Interviewer: The target is a HoxA-like transcriptional regulator from Haloarculaceae.

Target sequence: MQTAYSGEEGLELLSPDIDVVLLDRRMPVVSGNEVLAQIEEKGLRCRVAMVTAIDPDFDIIEMRVDDYLVKPVTRDDLQEVVDRLYKIREYNDRLRTLTSKKLKRNVLRVEKTDRELQDSDRYQELQDEIERISSNVESLADELDVEKDDLQL

Starting minibinder sequence: PPPKPPPGVIPHILMDVGSLAAIRAMRARGELSAAEFEERLRRHRANMQIERYAREIVDEYKAQ

This is the structural model for those sequences.
């Protein structure tokens, strides 16, 4: 847990290691919008929840935030948002890894004979990793879709 | 209940709560009306409560 006491300090603490960012839209010196712009400019993959006293308006469609927390915020509401945003980040990271490993598998399938592939412990390990990660990605996607459906009810 | 991350995984959370000192300095310089000052204090206190909840959530992940 890292706490910033200004938007400028928040910008200094931003790093690839941060998973979730909680921003108040209305900050006095460096706005939450400026922090969002820096996240995008630096190519950071953290997920962002905006904290606001005002019910979301249609302008949220154009904002690059992943969720909103309307004050007063309960502990349970924060828990749900943190868990969901972290899971979205995990899903995206797993999907990127899976795509990379499938590309490598495709290269090997073009360049090697069936016997060479069958005899390679490293290739068998790659196959096992692809299956495990693929199953994990599918499970995460299902969990995220269930949460989306619940919100629509 | 919401799904939980796997055991042994701790979310790294960053929150900006703003500066109480900056709010007080703006009031002292006459840059905020009394009503604007009270609103910014209320906002800051609300953000500090959310920060406390976030610390508790991270601490619970560490205990798993």
């Amino acid at each position: 847990m890292q706490t910033a006491y200004s938007g400028e300090e928040g910008l200094e603490l931003l790093s690839p290691d941060i998973d979730v960012v909680l921003l108040d839209r209305r900050m006095p010196v460096v706005s939450g919008n400026e922090v969002l712009a820096q996240i995008e400019e630096k190519g950071l993959r953290c997920r962002v929840a905006m904290v606001t006293a005002i019910d979301p308006d249609f302008d949220i469609i154009e904002m690059r935030v992943d969720d909103y927390l309307v004050k007063p915020v309960t502990r349970d509401d924060l828990q749900e948002v943190v868990d969901r945003l972290y899971k979205i980040r995990e899903y995206n990271d797993r999907l990127r890894t899976l795509t990379s490993k499938k590309l490598k598998r495709n290269v090997l399938r073009v360049e090697k004979t069936d016997r060479e592939l069958q005899d390679s412990d490293r290739y068998q390990e790659l196959q096992d990793e692809i299956e495990r990660i693929s199953s994990n990605v599918e499970s995460l996607a299902d969990e995220l879709d269930v949460e989306k459906d619940d919100l629509q009810l | 209940p919401p799904p939980k991350p796997p055991p042994g995984v701790i979310p790294h959370i960053l929150m900006d709560v703003g500066s109480l000192a900056a709010i007080r300095a703006m009031r002292a310089r006459g840059e905020l009306s009394a009503a604007e000052f009270e609103e910014r204090l209320r906002r800051h206190r609300a953000n500090m409560q959310i920060e406390r909840y976030a610390r508790e959530i991270v601490d619970e992940y560490k205990a798993q």

Designer: All structures and binding effects here are computed predictions, not measurements.

Interviewer: The first round mutates binder Asp16 to Ile. This strand residue touches target Ala4 and hydrogen-bonds to the backbone of Ser6 and Gly7. Is the variant a stronger binder than the start?

Designer: Yes, it is predicted to be far stronger, and becomes the reference. Ile16 rests against target Ala4, Gly10, Val21, Leu23 and Met27, and adds a backbone hydrogen bond to Asp24. This largely nonpolar pocket probably suits a hydrocarbon much better than a charge.

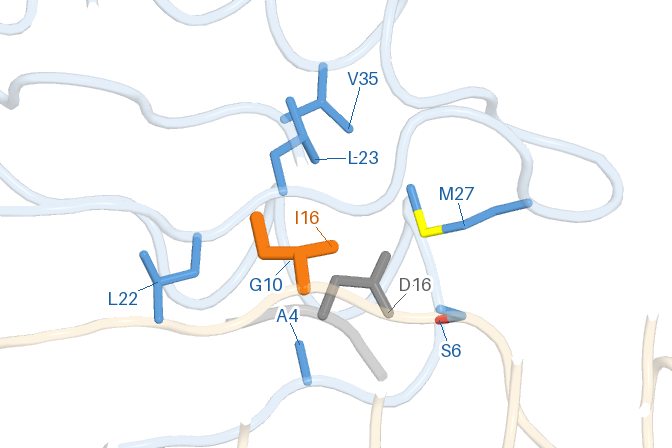
Asp16 to Ile, with the old side chain gray, the new one orange, and target residues including Ala4, Leu23 and Met27 blue. Only one of the repeated predictions is pictured each time, with dashes for its possible hydrogen bonds; the text counts only contacts that most of the models share.

Interviewer: On the binder's strand, Leu14 touches target Gln2, Leu13, Leu14 and Ile18. True or false: Leu14 to Trp would boost affinity.

Designer: False; predicted affinity drops sharply. Tryptophan reaches target Thr3 and Ala4 but loses target Leu14. The backbone pairing survives, so the bulky ring may simply fit poorly.

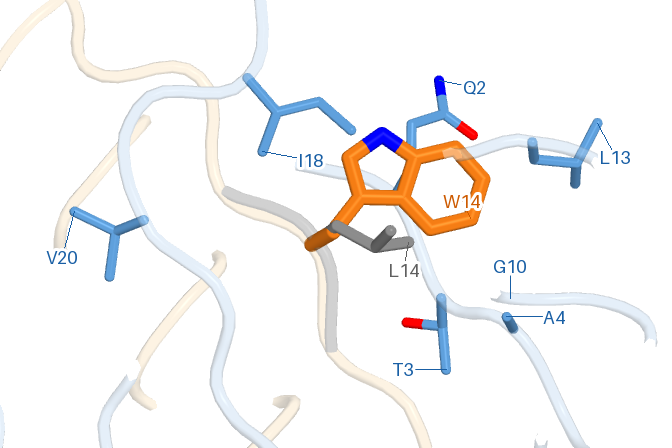
Leu14 to Trp among target residues including Gln2, Leu13 and Ile18.

Interviewer: Binder Met15 pairs with the backbone of target Gln2 and Ala4 and touches Leu22. What happens with Met15 to Ile?

Designer: Modelled affinity falls. Isoleucine adds contact with target Met1 and Thr3, but binder Ala54 loses Met1, and binder Arg55 loses its hydrogen bond to Thr3. Branching near the backbone may crowd those helix residues.

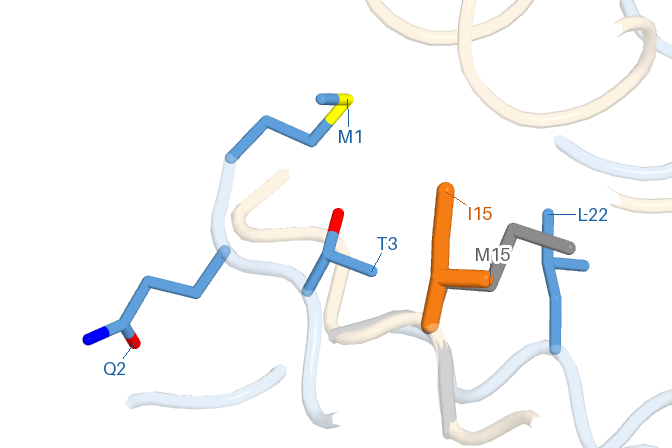
Met15 to Ile beside target Met1, Thr3 and Leu22.

Interviewer: Arg43, in the binder's second helix, touches target Ala53 and the similarly charged Arg26. Does Arg43 to Pro weaken binding?

Designer: Yes, the prediction is a weaker binder. Pro43 makes a backbone hydrogen bond to target Lys71, but binder Met26 and Met48 lose target Pro28 and Tyr5, respectively. Proline probably distorts the helix, outweighing any relief from repulsion.

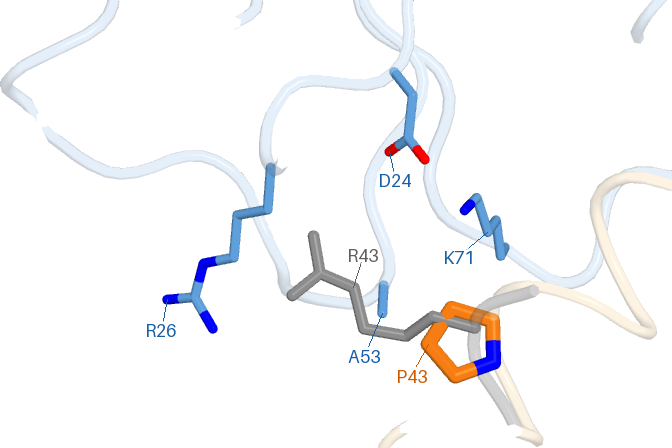
Arg43 to Pro near target Arg26, Ala53 and Lys71.

Interviewer: Binder loop residue Val17 lies against target Tyr5 and Asp24. Is Val17 to Ile stronger than the reference?

Designer: No, it is modelled as equivalent, so valine stays. Isoleucine keeps those contacts and adds target Thr3, apparently to little effect.

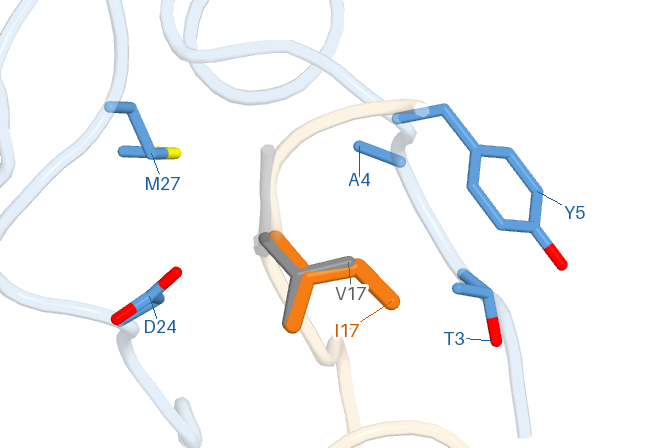
Val17 to Ile beside target Thr3, Tyr5 and Asp24.

Interviewer: Binder strand residue His12 hydrogen-bonds to the backbone of target Asp17, while binder Val17 pairs with target Ala4 and Ser6. True or false: His12 to Arg with Val17 to Pro would boost affinity.

Designer: False; predicted affinity goes far down, and no reliable bound arrangement emerges. Proline lacks the amide hydrogen used in backbone pairing, a plausible cause, though this round cannot separate the mutations.

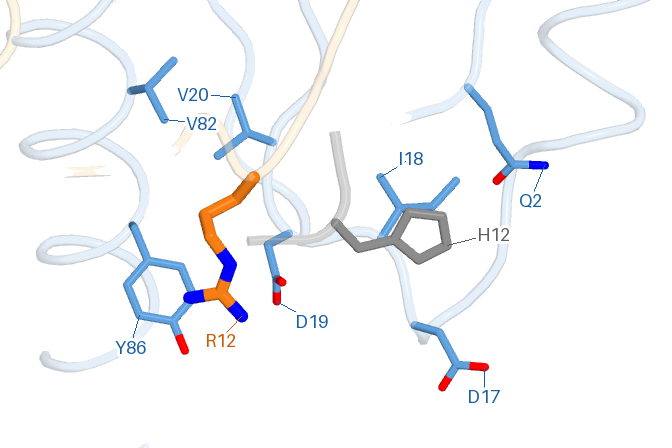
His12 to Arg, with the variant laid onto the reference pose, near target Asp17, Ile18 and Asp19.

Interviewer: What happens with binder His12 to Arg alone, at that same contact with target Asp17?

Designer: Computed affinity holds steady, and histidine stays. Arginine trades the hydrogen bond to Asp17 for a salt bridge and preserves strand pairing. That points to proline as the previous round's problem.

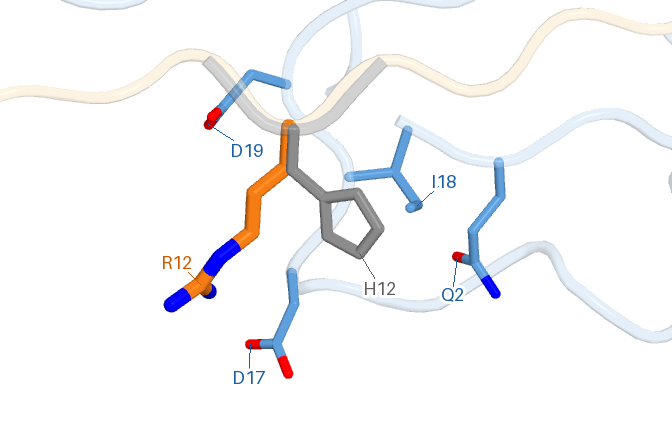
His12 to Arg beside target Gln2, Asp17 and Asp19.

Interviewer: Back to binder Arg43, next to target Arg26 and Ala53. Does Arg43 to Asp make a weaker binder?

Designer: Not weaker; it is predicted to be stronger, and joins Ile16 in the reference. Asp43 forms salt bridges with target Arg26 and Lys71, and binder Glu39 also pairs with Arg26. Turning repulsion into attraction likely outweighs having target Asp24 nearby.

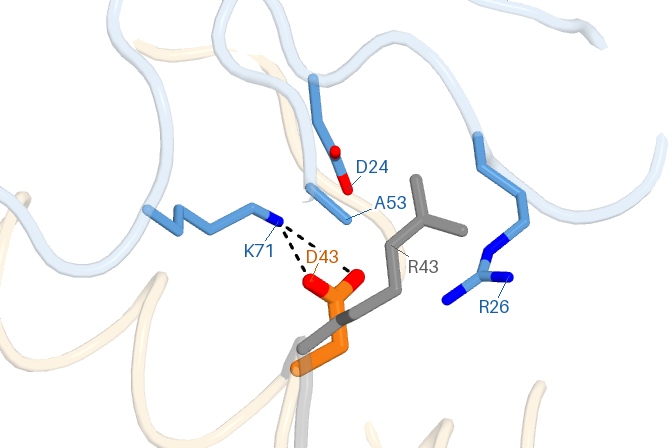
Arg43 to Asp near target Asp24, Arg26 and Lys71.

Interviewer: Further along that helix, binder Ile57 touches target Leu78 and Gln79. Is Ile57 to Leu stronger?

Designer: No, equivalent in the prediction, so it is not kept. Leucine exchanges target Leu78 for Val82, apparently an even trade of nonpolar contacts.

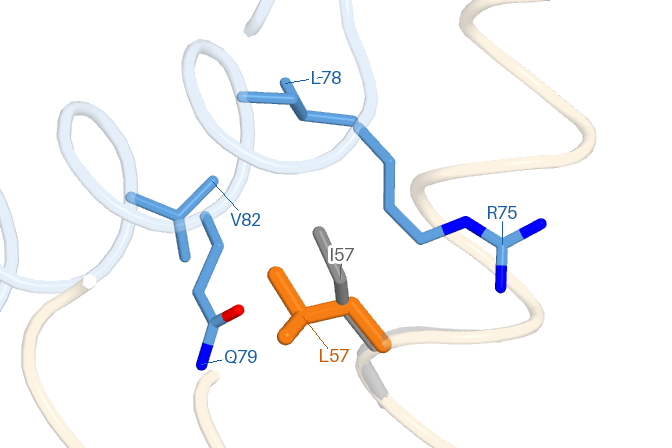
Ile57 to Leu beside target Leu78, Gln79 and Val82.

Interviewer: Binder loop residue Lys4 grazes target Lys87, and binder helix residue Glu39 pairs with target Arg26. True or false: Lys4 to Arg with Glu39 to Asp would boost affinity.

Designer: False; expected affinity stays level, and neither is retained. Arg4 only brushes target Gln79 and Asp83, while Asp39 keeps the salt bridge. Both preserve charge, which may explain the tie.

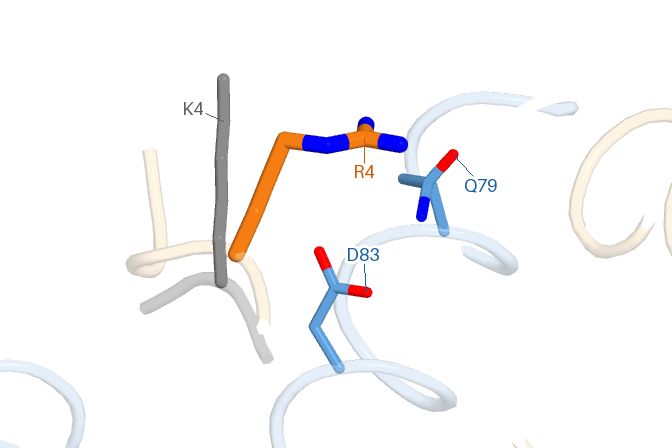
Lys4 to Arg near target Gln79 and Asp83.

Interviewer: Binder Leu14 sits against target Leu13, Leu14 and Ile18; binder Arg55 touches target Met1 and hydrogen-bonds to Thr3. What happens with Leu14 to Ile plus Arg55 to Glu?

Designer: Predicted affinity holds steady, and the reference stands. Ile14 swaps target Leu14 for Val21, while Glu55 keeps Met1 but loses the hydrogen bond. Both seem tolerated, although opposing effects could cancel.

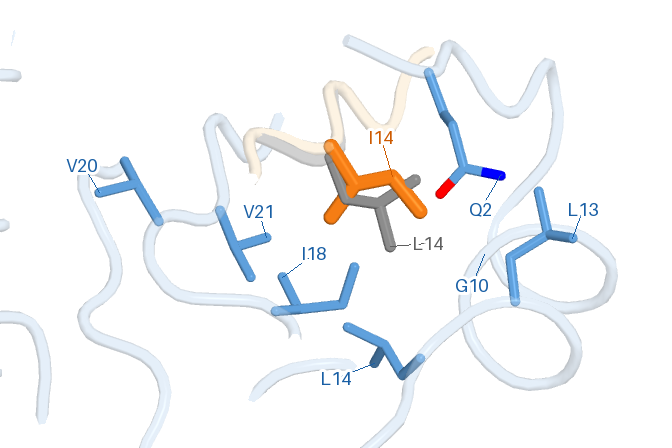
Leu14 to Ile among target residues including Leu13, Ile18 and Val21.

Interviewer: Binder Lys4 skims target Lys87, and binder Met15 touches target Leu22. Does Lys4 to Ile with Met15 to His weaken binding?

Designer: Not weaker, just equivalent as modelled; neither carries forward. Ile4 has no lasting target contact. His15 adds target Met1 and Thr3, as Ile15 does, but spares the binder helix's contacts, which may be the difference.

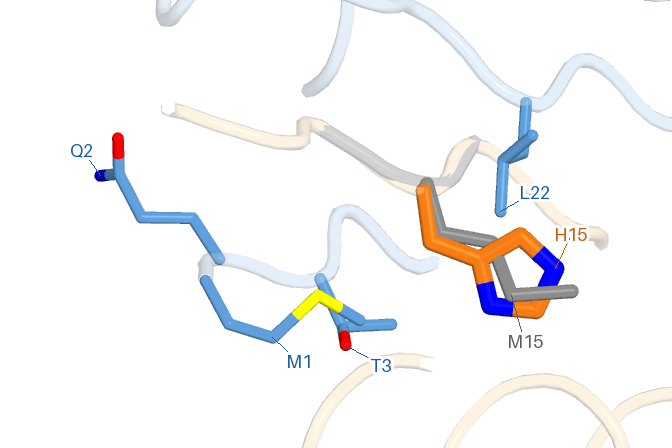
Met15 to His beside target Met1, Thr3 and Leu22.

Interviewer: Return to binder Ile57, against target Leu78 and Gln79. Is Ile57 to Asn stronger than the reference?

Designer: No, it is predicted to be weaker. Asparagine keeps only Gln79. Unlike leucine, it finds no replacement for Leu78, suggesting this position needs nonpolar bulk.

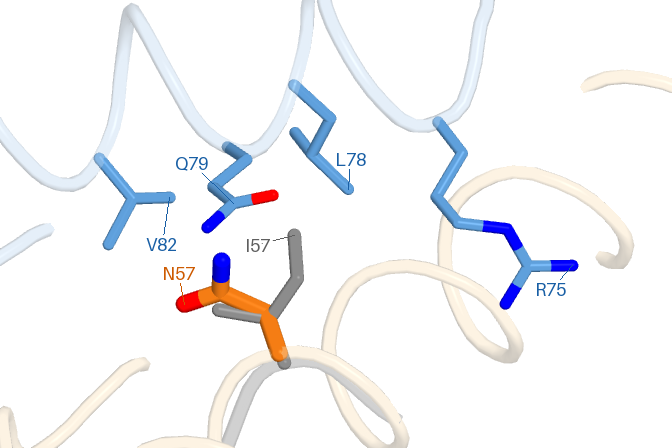
Ile57 to Asn near target Leu78, Gln79 and Val82.

Interviewer: Binder helix residue Glu51 hydrogen-bonds to target Thr3 and Tyr5. True or false: Glu51 to Gln would boost affinity.

Designer: False; computed affinity stays level, and glutamate remains. Glutamine keeps those bonds, so the charge seems dispensable.

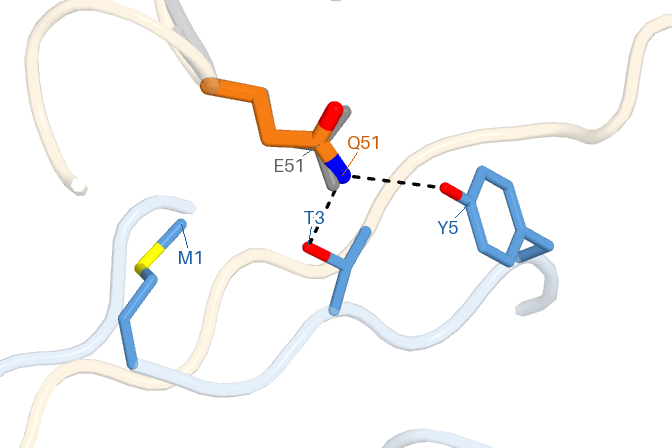
Glu51 to Gln beside target Met1, Thr3 and Tyr5.

Interviewer: Near that helix's end, binder Glu60 forms a salt bridge with target Arg75, and binder Tyr61 hydrogen-bonds to target Asp83. What happens with Glu60 to Tyr plus Tyr61 to Trp?

Designer: Modelled affinity holds steady, and neither is adopted. Both interactions disappear: Tyr60 finds no stable partner, and Trp61 only grazes target Gln79. The contacts don't explain the tie.

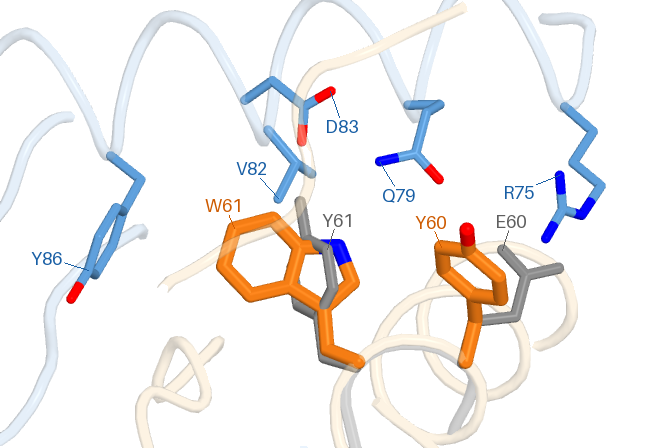
Glu60 to Tyr and Tyr61 to Trp near target Arg75, Gln79 and Asp83.

Interviewer: Binder loop residue Pro5 rests on target Tyr86, and binder Glu60 pairs with target Arg75. Does Pro5 to Leu with Glu60 to Ala weaken binding?

Designer: No, predicted binding is in fact stronger, and both enter the reference. Leu5 spreads across target Asp83, Tyr86 and Lys87, and binder Pro11 gains target Val82. Ala60 scarcely reaches Arg75. Broader loop packing may be responsible, but neither mutation is tested alone.

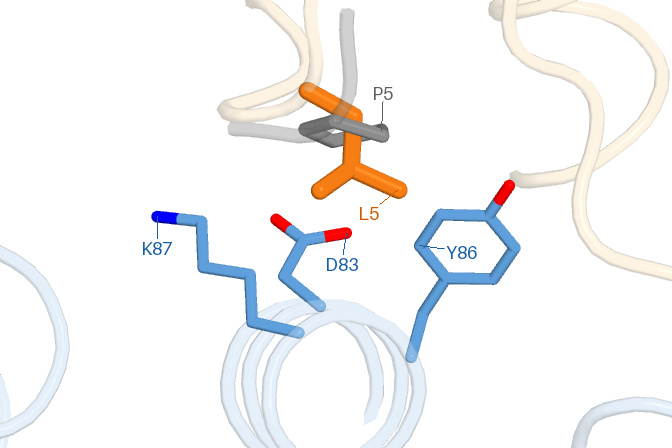
Pro5 to Leu beside target Asp83, Tyr86 and Lys87.

Interviewer: Binder Leu5 now covers that patch, and binder helix residue Met48 touches target Tyr5. Is Leu5 to Glu with Met48 to Val stronger?

Designer: No, it is expected to be weaker. Neither new residue holds contact with the target, and binder Pro11 loses target Val82. Lost nonpolar packing at either site could account for it.

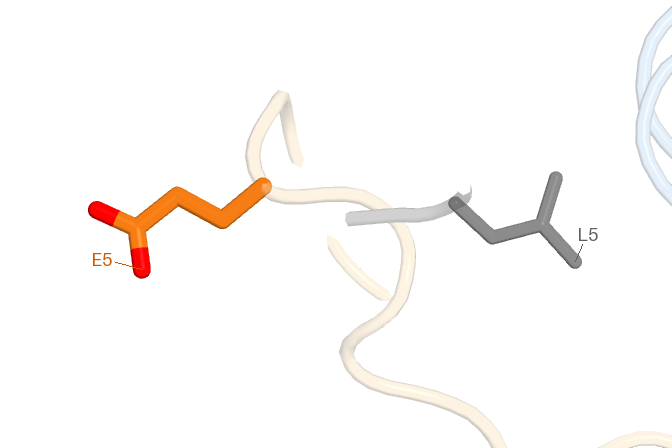
Leu5 to Glu, with the old binder laid onto the new pose and no target residue close enough to draw.

Interviewer: Binder His12 still hydrogen-bonds to the backbone of target Asp17. True or false: His12 to Arg would boost this reference's affinity.

Designer: False; predicted affinity again stays level, so histidine remains. Arginine forms a salt bridge with target Asp17 and keeps the backbone pairing with Asp19 and Val20, apparently another even exchange.

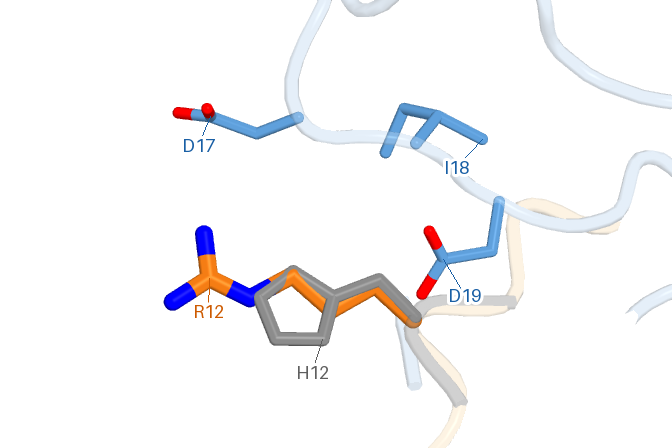
His12 to Arg beside target Asp17, Ile18 and Asp19.

Interviewer: Which design ranks highest overall?

Designer: The one carrying Pro5 to Leu, Asp16 to Ile, Arg43 to Asp and Glu60 to Ala. It is predicted to bind far better than the start, with a confidently modelled interface.

Its sequence: PPPKLPPGVIPHILMIVGSLAAIRAMRARGELSAAEFEERLRDHRANMQIERYAREIVDAYKAQ

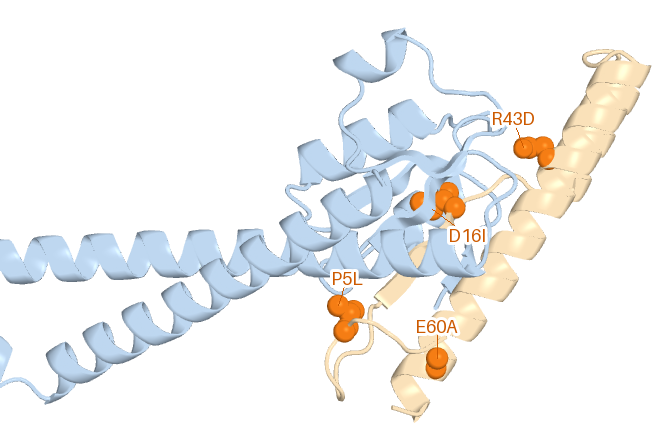
The final complex, with the target pale blue, the binder pale orange, and side chains that differ from the start as orange spheres.

Interviewer: What does this target want from a binder?

Designer: The predictions favor a strand, binder positions 12 to 16, that pairs with the target's backbone on both sides. The largest gain comes from nonpolar isoleucine at 16. Position 14 suits leucine or probably isoleucine, 15 methionine or probably histidine, and 12 histidine or arginine. The adjoining position 17 accepts valine or isoleucine.

Along the binder's second helix, they favor aspartate at 43 facing target Arg26 and Lys71, a hydrogen-bonding side chain at 51, and isoleucine or leucine at 57. Leucine at loop position 5, against target Tyr86, is favored together with alanine at 60.

They disfavor aspartate at binder position 16, tryptophan at 14, isoleucine at 15, asparagine at 57, proline at 43 and probably 17, and losing the nonpolar contacts at 5 and 48 together.